# Notebook: a nanobody against a Sediminispirochaeta ferredoxin

Target, a ferredoxin from Sediminispirochaeta: MEFRFLLNGKAVTVNAAPEQMLINVLRNFFHIASVRRGCEGGLCGICSVLVDGVPIQSCLVPMFRTPGADIITEEGLREKGEYKDLLAAFAEADYHPCDYCRPSTMLIAYSILERSLEPKEAEILDAFSGKSCSCTDPEKIVKAIRSAGRIIKGHLRA

Starting nanobody, with residues in both chains numbered sequentially as shown: EVQLQASGGGFVQPGGSLRLSCAASGYTDDIVYMGWFRQAPGKEREFVSAINSLNPDSTYYADSVKGRFTISRDNSKNTVYLQMNSLRAEDTATYYCAPKFGFGFIRTASDYDYWGQGTQVTVSS

A model of the two together, with the target as the first chain:
């Protein structure tokens, strides 16, 4: 069955079984390495991508739900200036997610900042509530994302 | 290259309604979103609404217009509409439509290109 959607800002088409999970299509057909396999039951959150601006666990998204979807992975985000701003903010907050968790962490951070460059602490913590990993430090995450908001806001005003 | 023409503005009393149109022409194949922005005198352009080019049900609204404004597009996918209901004095502005190519911040004017002429909406008693 043919599915057409947006992947990192470009329209793509794939033939897949309607019940096949998005993570498998992204990794095997499009070779998207940043989408990590984890628990595959919705518990860990490391398979997350942005679907229409919302962090969604790609291991739980069947292909029949993808027509017209706006899907963003870390590979696409790396091309944006906001990615460099996030990296600078993480360094400033001494927050260093591991290579396995970094892609989903960056995408969640991006989704928060797209909604607001001055996010409240509760909004940040809620967005990360679906991730379980030992490299998650809530104090540093809050600091990092608020710092990123200030940096991005400064670039938009300049 | 793409061209966008906004129309349908006018003078209306508070509580009234207007429907804006945005017709797209030229090369439209790579448009990801169509966005509406507005600018009052002396202020920066602010986000109003956006609609996905592939999925008309994927829509975004500024908090200030949510529940009052509805973005839609026709089946040809060349024209986008903004239905504005329950208009208030603070909705007075020049309204612009613009395309967005590629992904990025949907609510940020700097991520949109090819700003055409706007259409004036004036809400006054």
């Amino acid at each position: 069955m043919e599915f057409r959607f947006l992947l990192n800002g470009k329209a793509v088409t794939v033939n897949a079984a309607p019940e096949q999970m998005l993570i498998n299509v992204l990794r095997n057909f499009f070779h998207i390495a940043s989408v990590r396999r984890g628990c595959e039951g919705g518990l860990c959150g490391i398979c997350s991508v942005l679907v229409d601006g919302v962090p969604i666990q790609s291991c739980l998204v069947p292909m029949f739900r993808t027509p017209g979807a706006d899907i963003i992975t870390e590979e696409g985000l790396r091309e944006k200036g906001e990615y460099k701003d996030l990296l600078a903010a993480f360094a400033e907050a001494d927050y260093h997610p591991c290579d396995y968790c970094r892609p989903s962490t960056m995408l969640i951070a991006y989704s928060i900042l797209e909604r607001s460059l001055e996010p409240k602490e509760a909004e940040i913590l809620d967005a990360f509530s679906g991730k379980s990993c030992s490299c998650t430090d809530p104090e540093k995450i809050v600091k990092a994302i608020r710092s990123a908001g200030r940096i991005i806001k400064g670039h938009l005003r300049a | 290259e793409v061209q966008l023409q906004a129309s349908g503005g006018g003078f209306v009393q508070p509580g009234g309604s207007l429907r804006l149109s945005c017709a797209a022409s030229g090369y439209t194949d790579d448009i990801v979103y169509m966005g509406w922005f507005r600018q009052a005198p002396g202020k920066e352009r602010e986000f109003v609404s956006a609609i996905n080019s592939l999925n008309p049900d994927s829509t975004y609204y500024a908090d200030s217009v949510k529940g009052r404004f509805t973005i839609s597009r026709d089946n040809s996918k060349n024209t986008v509409y903004l239905q504005m209901n329950s208009l208030r004095a603070e909705d007075t502005a020049t309204y612009y439509c613009a395309p967005k190519f590629g992904f990025g911040f949907i609510r940020t004017a700097s991520d949109y290109d090819y700003w055409g002429q706007g259409t004036q909406v004036t809400v006054s008693s």

Every structure and outcome below is a computer model's view of the interface, not a laboratory measurement.

## CDR1 position 32 and CDR3 position 103

The first variant, V32N/F103G, was built on the starting design, which served as the first parent (the best design so far). It showed much reduced predicted binding to the target. In the parent, the binder's V32 made only marginal contact with the target's L6 and G9. F103 did far more: its ring packed against the target's N8, I72, G76, L77, K80 and Y110, and its backbone hydrogen-bonded to K80. In the variant, neither new residue was placed with confidence. Glycine has no side chain to replace the lost ring, which may account for much of the drop, but the paired mutations cannot be separated. The parent stayed in place.

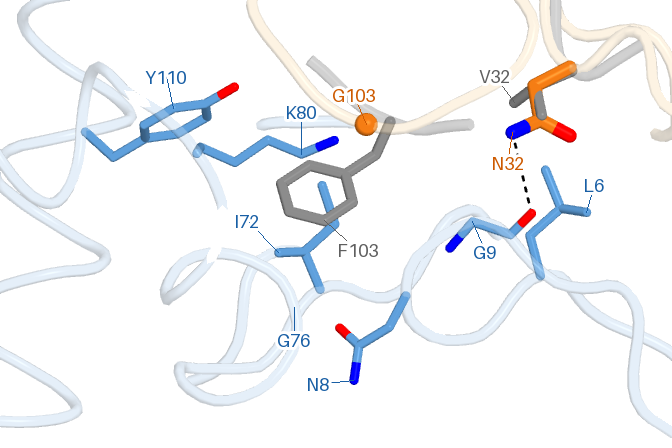
V32N/F103G, with the old side chains in gray, the new ones in orange and the target's L6, N8, G9, I72, G76, K80 and Y110 in blue. Throughout, dashed lines are the polar contacts of just the one model drawn; the text follows the consensus of the predictions, so the two can differ.

The next variant changed position 103 alone, to lysine. After F103K, the binder was expected to show a loss in affinity relative to the parent. The phenylalanine contacts were those just described, with the target's I72 and L77 offering nonpolar surface and K80 lying alongside. The model gave no dependable placement for K103. A likely reason is that a positive charge was a poor exchange for a nonpolar ring, particularly near the target's own K80. The mutation was not kept.

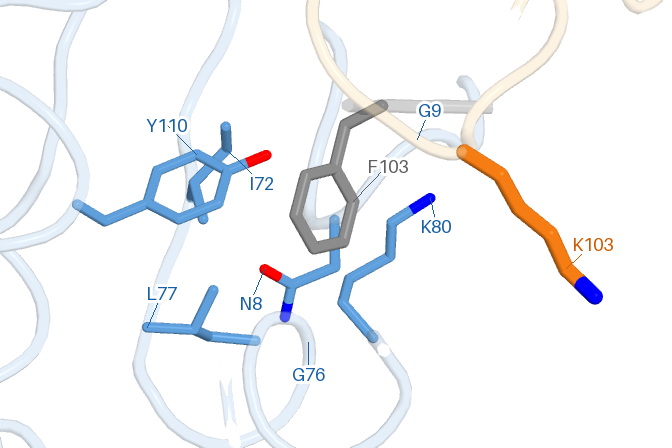
F103K laid onto the earlier design's pose, with the target's N8, G9, I72, G76, L77, K80 and Y110.

## CDR2 position 54

L54M exchanged one nonpolar side chain for another in CDR2. With it, the binder was predicted to grip the target about as well as the parent did. L54 had rested on the target's strand residues F5 and L6. M54 kept both and also reached R4, A11 and G68. The longer list of contacts brought no predicted gain, perhaps because the two side chains are so alike in size and polarity. With nothing to choose between them, the parent kept its leucine.

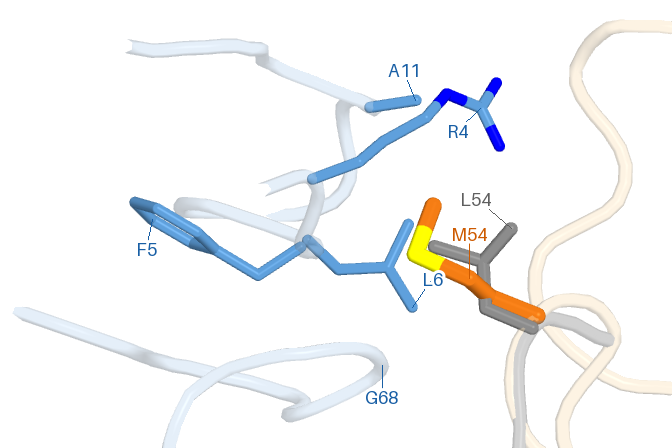
L54M, with the target's R4, F5, L6, A11 and G68.

## CDR3 position 105, alone and with position 32

Note re F105T: the mutation was predicted to weaken affinity for the target severely. In the parent, F105 of CDR3 packed against the target's E82, Y110, L113, E114 and I152, and its backbone hydrogen-bonded to Y110. T105 could not be placed reliably against any of them. Threonine is small and partly polar, so it probably could not fill the space that the aromatic ring had occupied. The parent was unchanged.

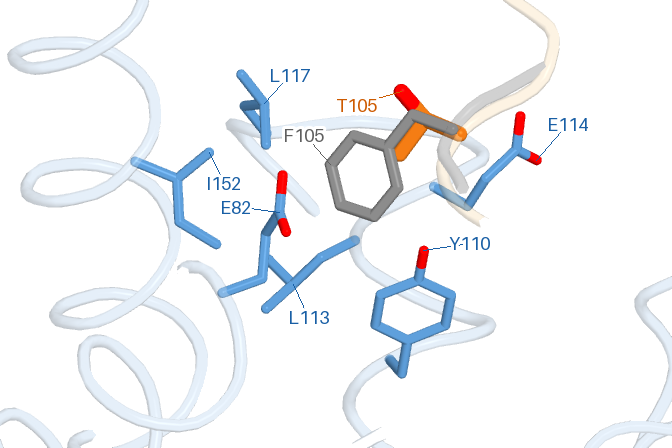
F105T laid onto the earlier design's pose, with the target's E82, Y110, L113, E114, L117 and I152.

V32N/F105W returned to position 32 while putting a larger aromatic at 105. Given these mutations, the binder was predicted to bind the target better. W105 kept all of the packing partners of F105 and added the target's L117, while its side chain formed hydrogen bonds with Y110, including one to that residue's backbone. N32 packed on L6, and its side chain hydrogen-bonded to the backbone of G9. Elsewhere, the binder's N52 gained a hydrogen bond to the backbone of G68 and D111 gained a salt bridge with K80, while T108 lost its packing on L156. Tryptophan's greater size may have helped, but the two mutations were never scored apart. Both were carried forward, making this variant the new parent.

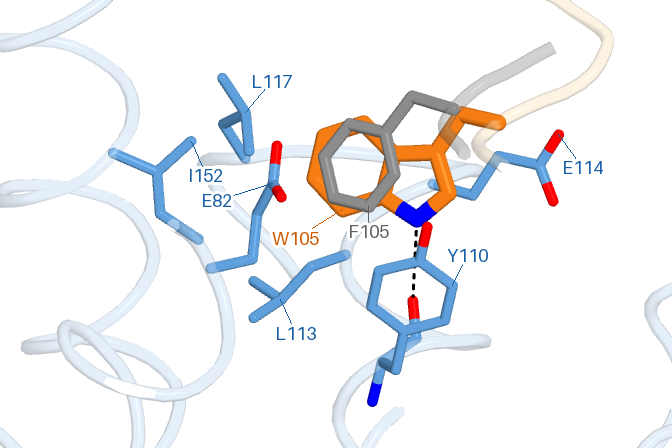
The F105W change, with the target's E82, Y110, L113, E114, L117 and I152.

## CDR2 positions 54 and 58, then CDR3 position 103

L54K/S58N was evaluated for its effect on binding to the target, and the computed call was strongly unfavorable. In the parent, L54 packed on the target's F5, L6 and G68, while S58, also in CDR2, sat only at the fringe of D52. Neither K54 nor N58 had a trustworthy position in the model. Setting a charged lysine against nonpolar F5 and L6 is a plausible cause, though the contribution of S58N remains unknown. Both mutations were dropped.

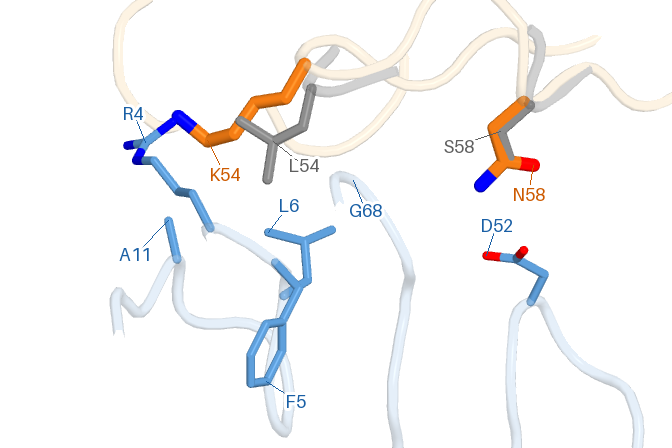
L54K/S58N laid onto the earlier design's pose, with the target's R4, F5, L6, A11, D52 and G68.

F103R tried the other long, positively charged residue at position 103. The variant showed reduced predicted binding to the target. Here the new side chain did find partners: R103 packed on the target's N8, G76 and E79, hydrogen-bonded to the backbone of G76 and formed a salt bridge with E79. It gave up the packing of F103 on G9, I72, L77 and K80, and the binder's D111 now lay close to the like-charged E82. The new polar contacts apparently did not repay the lost nonpolar packing. The parent kept F103.

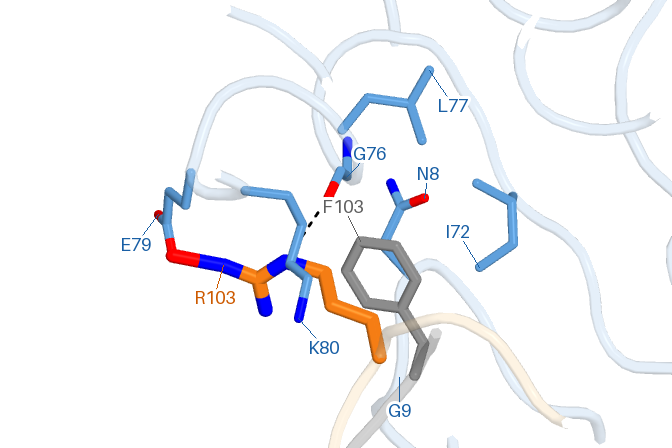
F103R, with the target's N8, G9, I72, G76, L77, E79 and K80.

## CDR3 positions 102, 103 and 105

W105H placed a smaller, more polar ring at position 105. After this mutation, the binder was expected to show a large loss in affinity relative to the parent. W105 had packed on the target's E82, Y110, L113, E114, L117 and I152 and hydrogen-bonded to Y110 through its side chain. The model was unsure where H105 belonged. Histidine has a ring, but probably too little nonpolar surface to stand in for tryptophan. W105 remained.

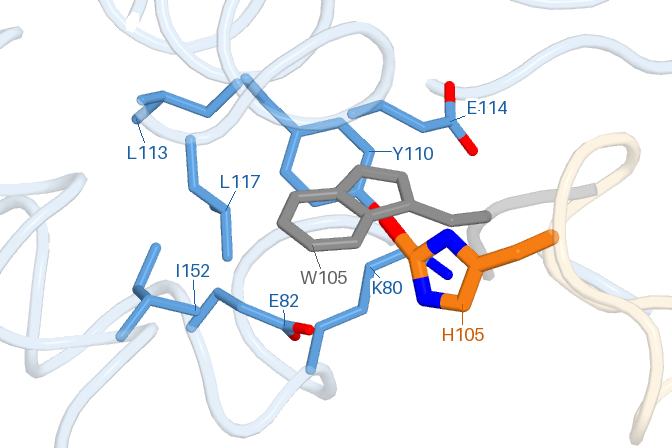
W105H, with the target's K80, E82, Y110, L113, E114, L117 and I152.

F103Q/W105Y altered both of the large CDR3 side chains together. With these mutations, the binder was predicted to grip the target much worse. F103 had packed on the target's N8, G9, I72, G76, L77 and K80, and W105 had held its place around Y110, L113 and I152. Neither Q103 nor Y105 settled into a reliable pose. Polar glutamine is a doubtful match for the nonpolar part of the 103 site, but the pairing hides how much each mutation cost. Neither was kept.

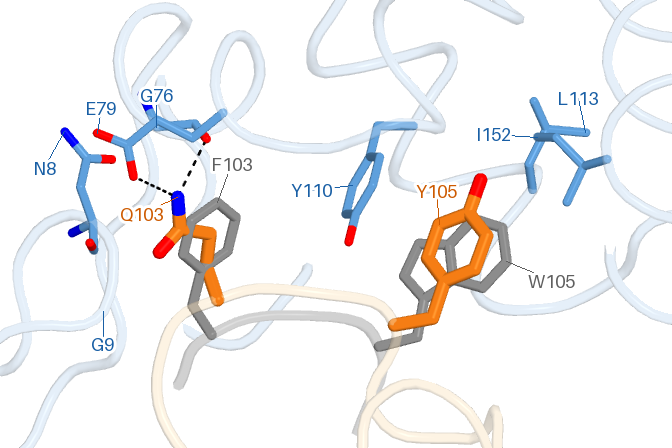
F103Q/W105Y, with the target's N8, G9, G76, E79, Y110, L113 and I152.

Note re G102N: the mutation was predicted to leave affinity for the target as it was. G102, next to F103 in the loop, had only grazed the target's G9. N102 made no lasting contact with the target at all. With so little contact before or after, there was probably little for the mutation to change. The parent kept its glycine.

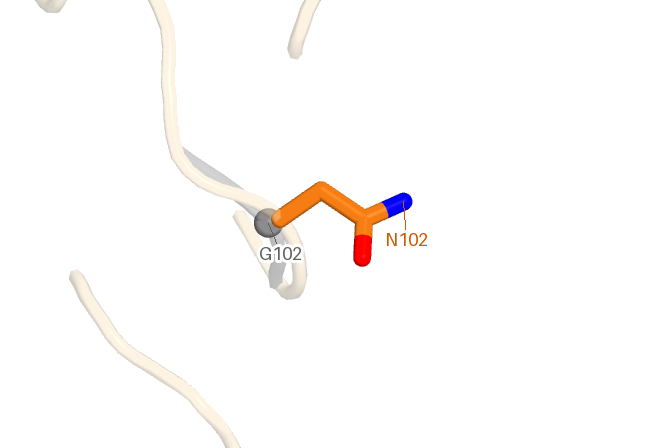
G102N, with no target residue close enough to be drawn.

## CDR1 position 33 and CDR3 position 101

Y33L/F101N changed one residue in each of two loops. Given these mutations, the binder was predicted to bind the target much worse. Y33 in CDR1 had packed on the target's loop residue D70 and hydrogen-bonded to it, whereas F101 in CDR3 had only a marginal contact with G9. L33 and N101 were both left without a confident placement. Leucine cannot form a side-chain hydrogen bond, which could explain a loss at D70, although F101N may also have contributed. The parent was retained.

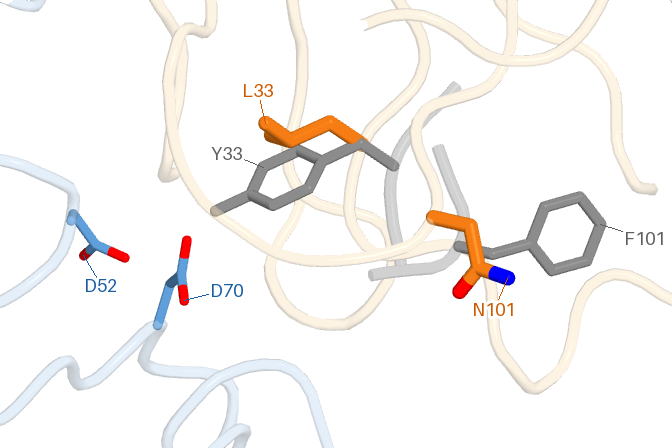
Y33L/F101N, with the target's D52 and D70.

## Single changes at CDR3 105, CDR2 54 and CDR1 33

W105N was evaluated for its effect on binding to the target, and the computed call was strongly unfavorable. The parent's tryptophan covered the target's E82, Y110, L113, E114, L117 and I152, with side-chain hydrogen bonds to Y110. N105 had no well-defined place there. Asparagine can still hydrogen-bond, but it is small and polar, so lost nonpolar bulk is the likelier problem. W105 stayed.

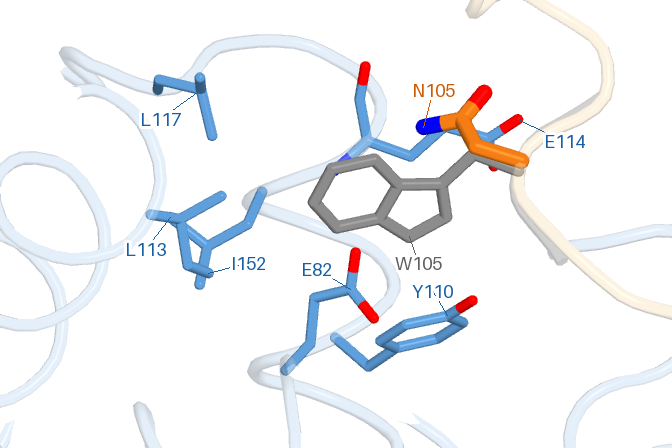
W105N laid onto the earlier design's pose, with the target's E82, Y110, L113, E114, L117 and I152.

The L54D variant showed much reduced predicted binding to the target. L54 had been packing on the target's F5, L6 and G68, and D54 was not modelled there with any certainty. This single mutation put a negative charge where a nonpolar side chain had met nonpolar neighbors, a likely source of the loss. L54 was kept.

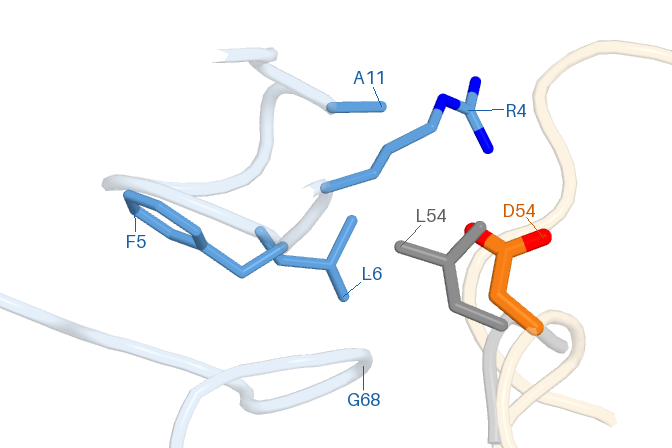
L54D laid onto the earlier design's pose, with the target's R4, F5, L6, A11 and G68.

Y33S tested position 33 without a partner mutation. After it, the binder was expected to show a large loss in affinity relative to the parent. Y33 had both packed on and hydrogen-bonded to the target's D70, while S33 had no clear position. Serine keeps a hydroxyl group but lacks the aromatic ring, so it was probably too small to replace tyrosine. The parent held on to Y33.

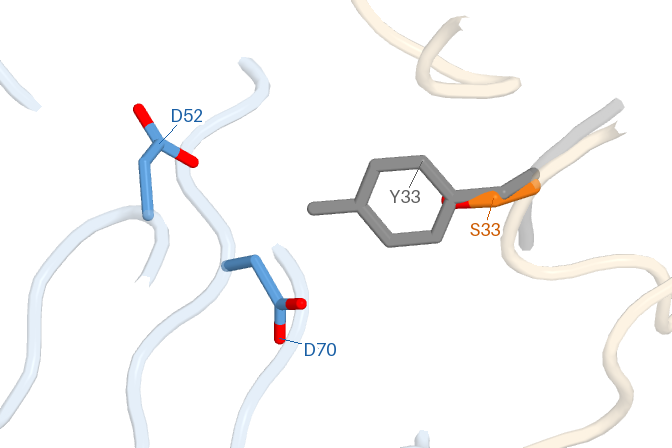
Y33S, with the target's D52 and D70.

## CDR2 position 55 with CDR3 position 102

N55Y/G102L introduced two larger side chains in separate loops. With them, the binder was predicted to grip the target much worse. N55 had packed on the target's G68, and G102 had only skirted G9. The model could not settle either Y55 or L102. Added bulk may have disturbed one or both sites, but the contacts do not show which. Neither mutation was carried forward.

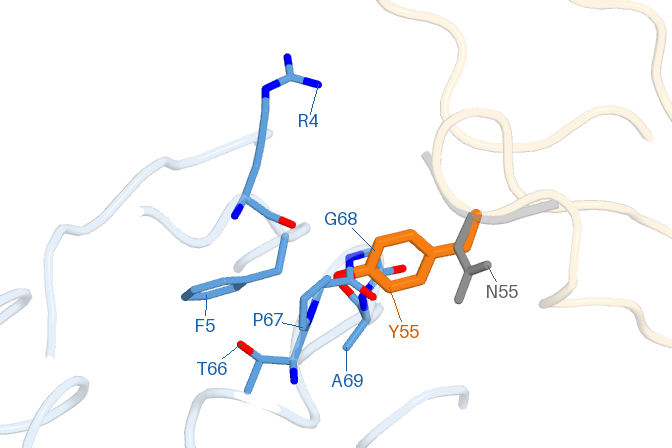
The N55Y change laid onto the earlier design's pose, with the target's R4, F5, T66, P67, G68 and A69.

## CDR3 positions 110, 105 and 103

Note re S110M: the mutation was predicted to improve affinity for the target. The binder's S110, late in CDR3, had scarcely met the target's helix residue L156. M110 packed on it, while F103 lost its contact with L77. Methionine's longer, nonpolar side chain offers a plausible reason for the gain, since it suits a leucine better than serine does. S110M was carried forward into a new parent.

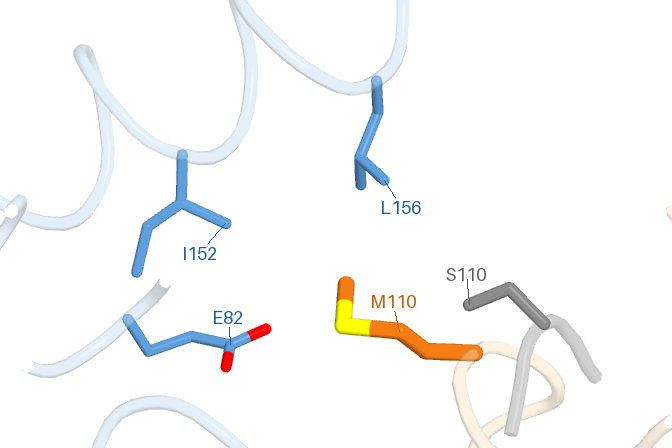
S110M, with the target's E82, I152 and L156.

W105V kept position 105 nonpolar but removed the ring. Given this mutation, the binder was predicted to bind the target much worse. W105 had packed on the target's E82, Y110, L113, E114 and I152, with hydrogen bonds to Y110 from both its backbone and its side chain. V105 had no assured placement. Valine is nonpolar, so its smaller size and missing ring are the likelier fault. The parent remained as it was.

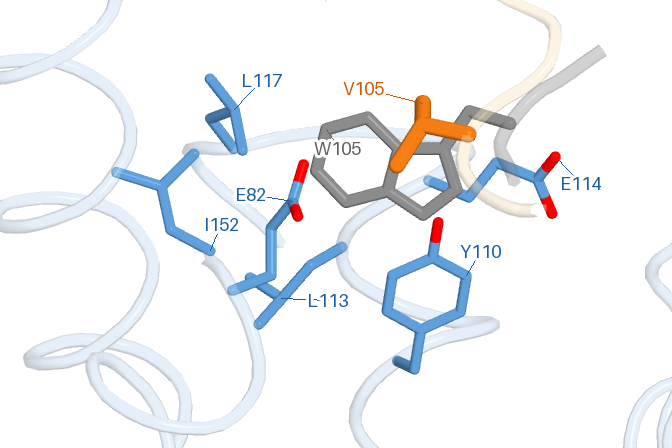
W105V, with the target's E82, Y110, L113, E114, L117 and I152.

F103V was evaluated for its effect on binding to the target, and the computed call was favorable. F103 had packed on the target's N8, G9, I72, G76 and K80, with a backbone hydrogen bond to K80. V103 kept that bond and all of the packing except G9. Elsewhere, the binder's N32 now packed on G9 and M110 reached E82. A compact nonpolar side chain may simply suit this site, though the small shift in contacts does not fully explain the gain. F103V was carried forward.

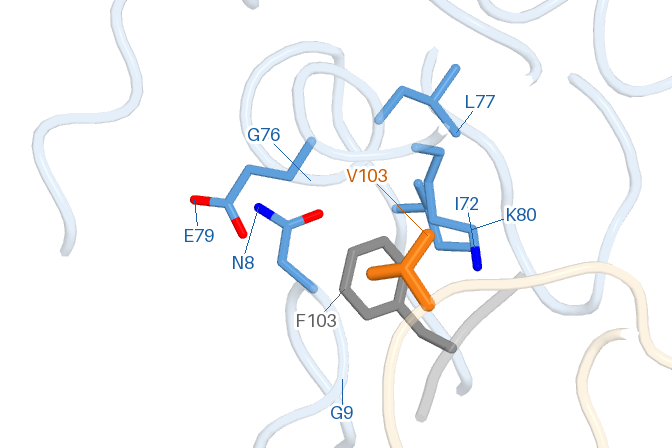
F103V, with the target's N8, G9, I72, G76, L77, E79 and K80.

## The complete interface

The best design overall was this last variant, which carried V32N, F103V, F105W and S110M. It was predicted to bind far better than the starting nanobody, and its interface was modelled with confidence.

Final nanobody: EVQLQASGGGFVQPGGSLRLSCAASGYTDDINYMGWFRQAPGKEREFVSAINSLNPDSTYYADSVKGRFTISRDNSKNTVYLQMNSLRAEDTATYYCAPKFGVGWIRTAMDYDYWGQGTQVTVSS

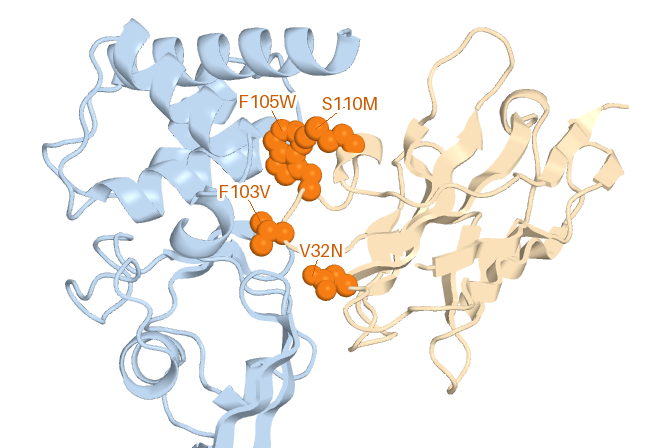
The whole final complex, with the target in pale blue, the binder in pale orange and the side chains that differ from the start as orange spheres.

## What this target wants from a binder

The predictions favored a large aromatic side chain at binder position 105, facing the target's E82, Y110, L113, E114 and I152. Phenylalanine served in the starting design and tryptophan in the final one, though the tryptophan arrived together with V32N. Threonine, histidine, asparagine and valine each brought a large predicted loss on their own. Tyrosine was tried only alongside F103Q, so its own effect is unresolved.

Position 103 favored a nonpolar side chain near the target's N8, I72, G76 and K80. Valine was predicted to be better than phenylalanine in the later parent, while lysine and arginine were both worse, even though arginine found a salt bridge. Glycine and glutamine appeared only in losing pairs. At position 110, methionine was favored over serine, with nonpolar reach toward L156.

In CDR2, position 54 called for a nonpolar side chain against the target's F5 and L6. Leucine and methionine were predicted to be equivalent, and aspartate was to be avoided. Lysine also looked unwise, though it was tested only with S58N. In CDR1, Y33 was best left alone: serine lost heavily at D70, and leucine failed in a pair. N32 made useful-looking contacts with L6 and G9, but its own contribution was never isolated.

Position 102 tolerated asparagine without apparent benefit. Leucine there and tyrosine at 55 failed together, so neither can be blamed separately. D111 was never varied, but its modelled salt bridge with the target's K80 is a reason to keep it. Overall, the predictions favored nonpolar contact at 54, 103 and 110, a large aromatic at 105 and tyrosine at 33, and they warned against trading those side chains for small or charged ones without regard to the target residues they face.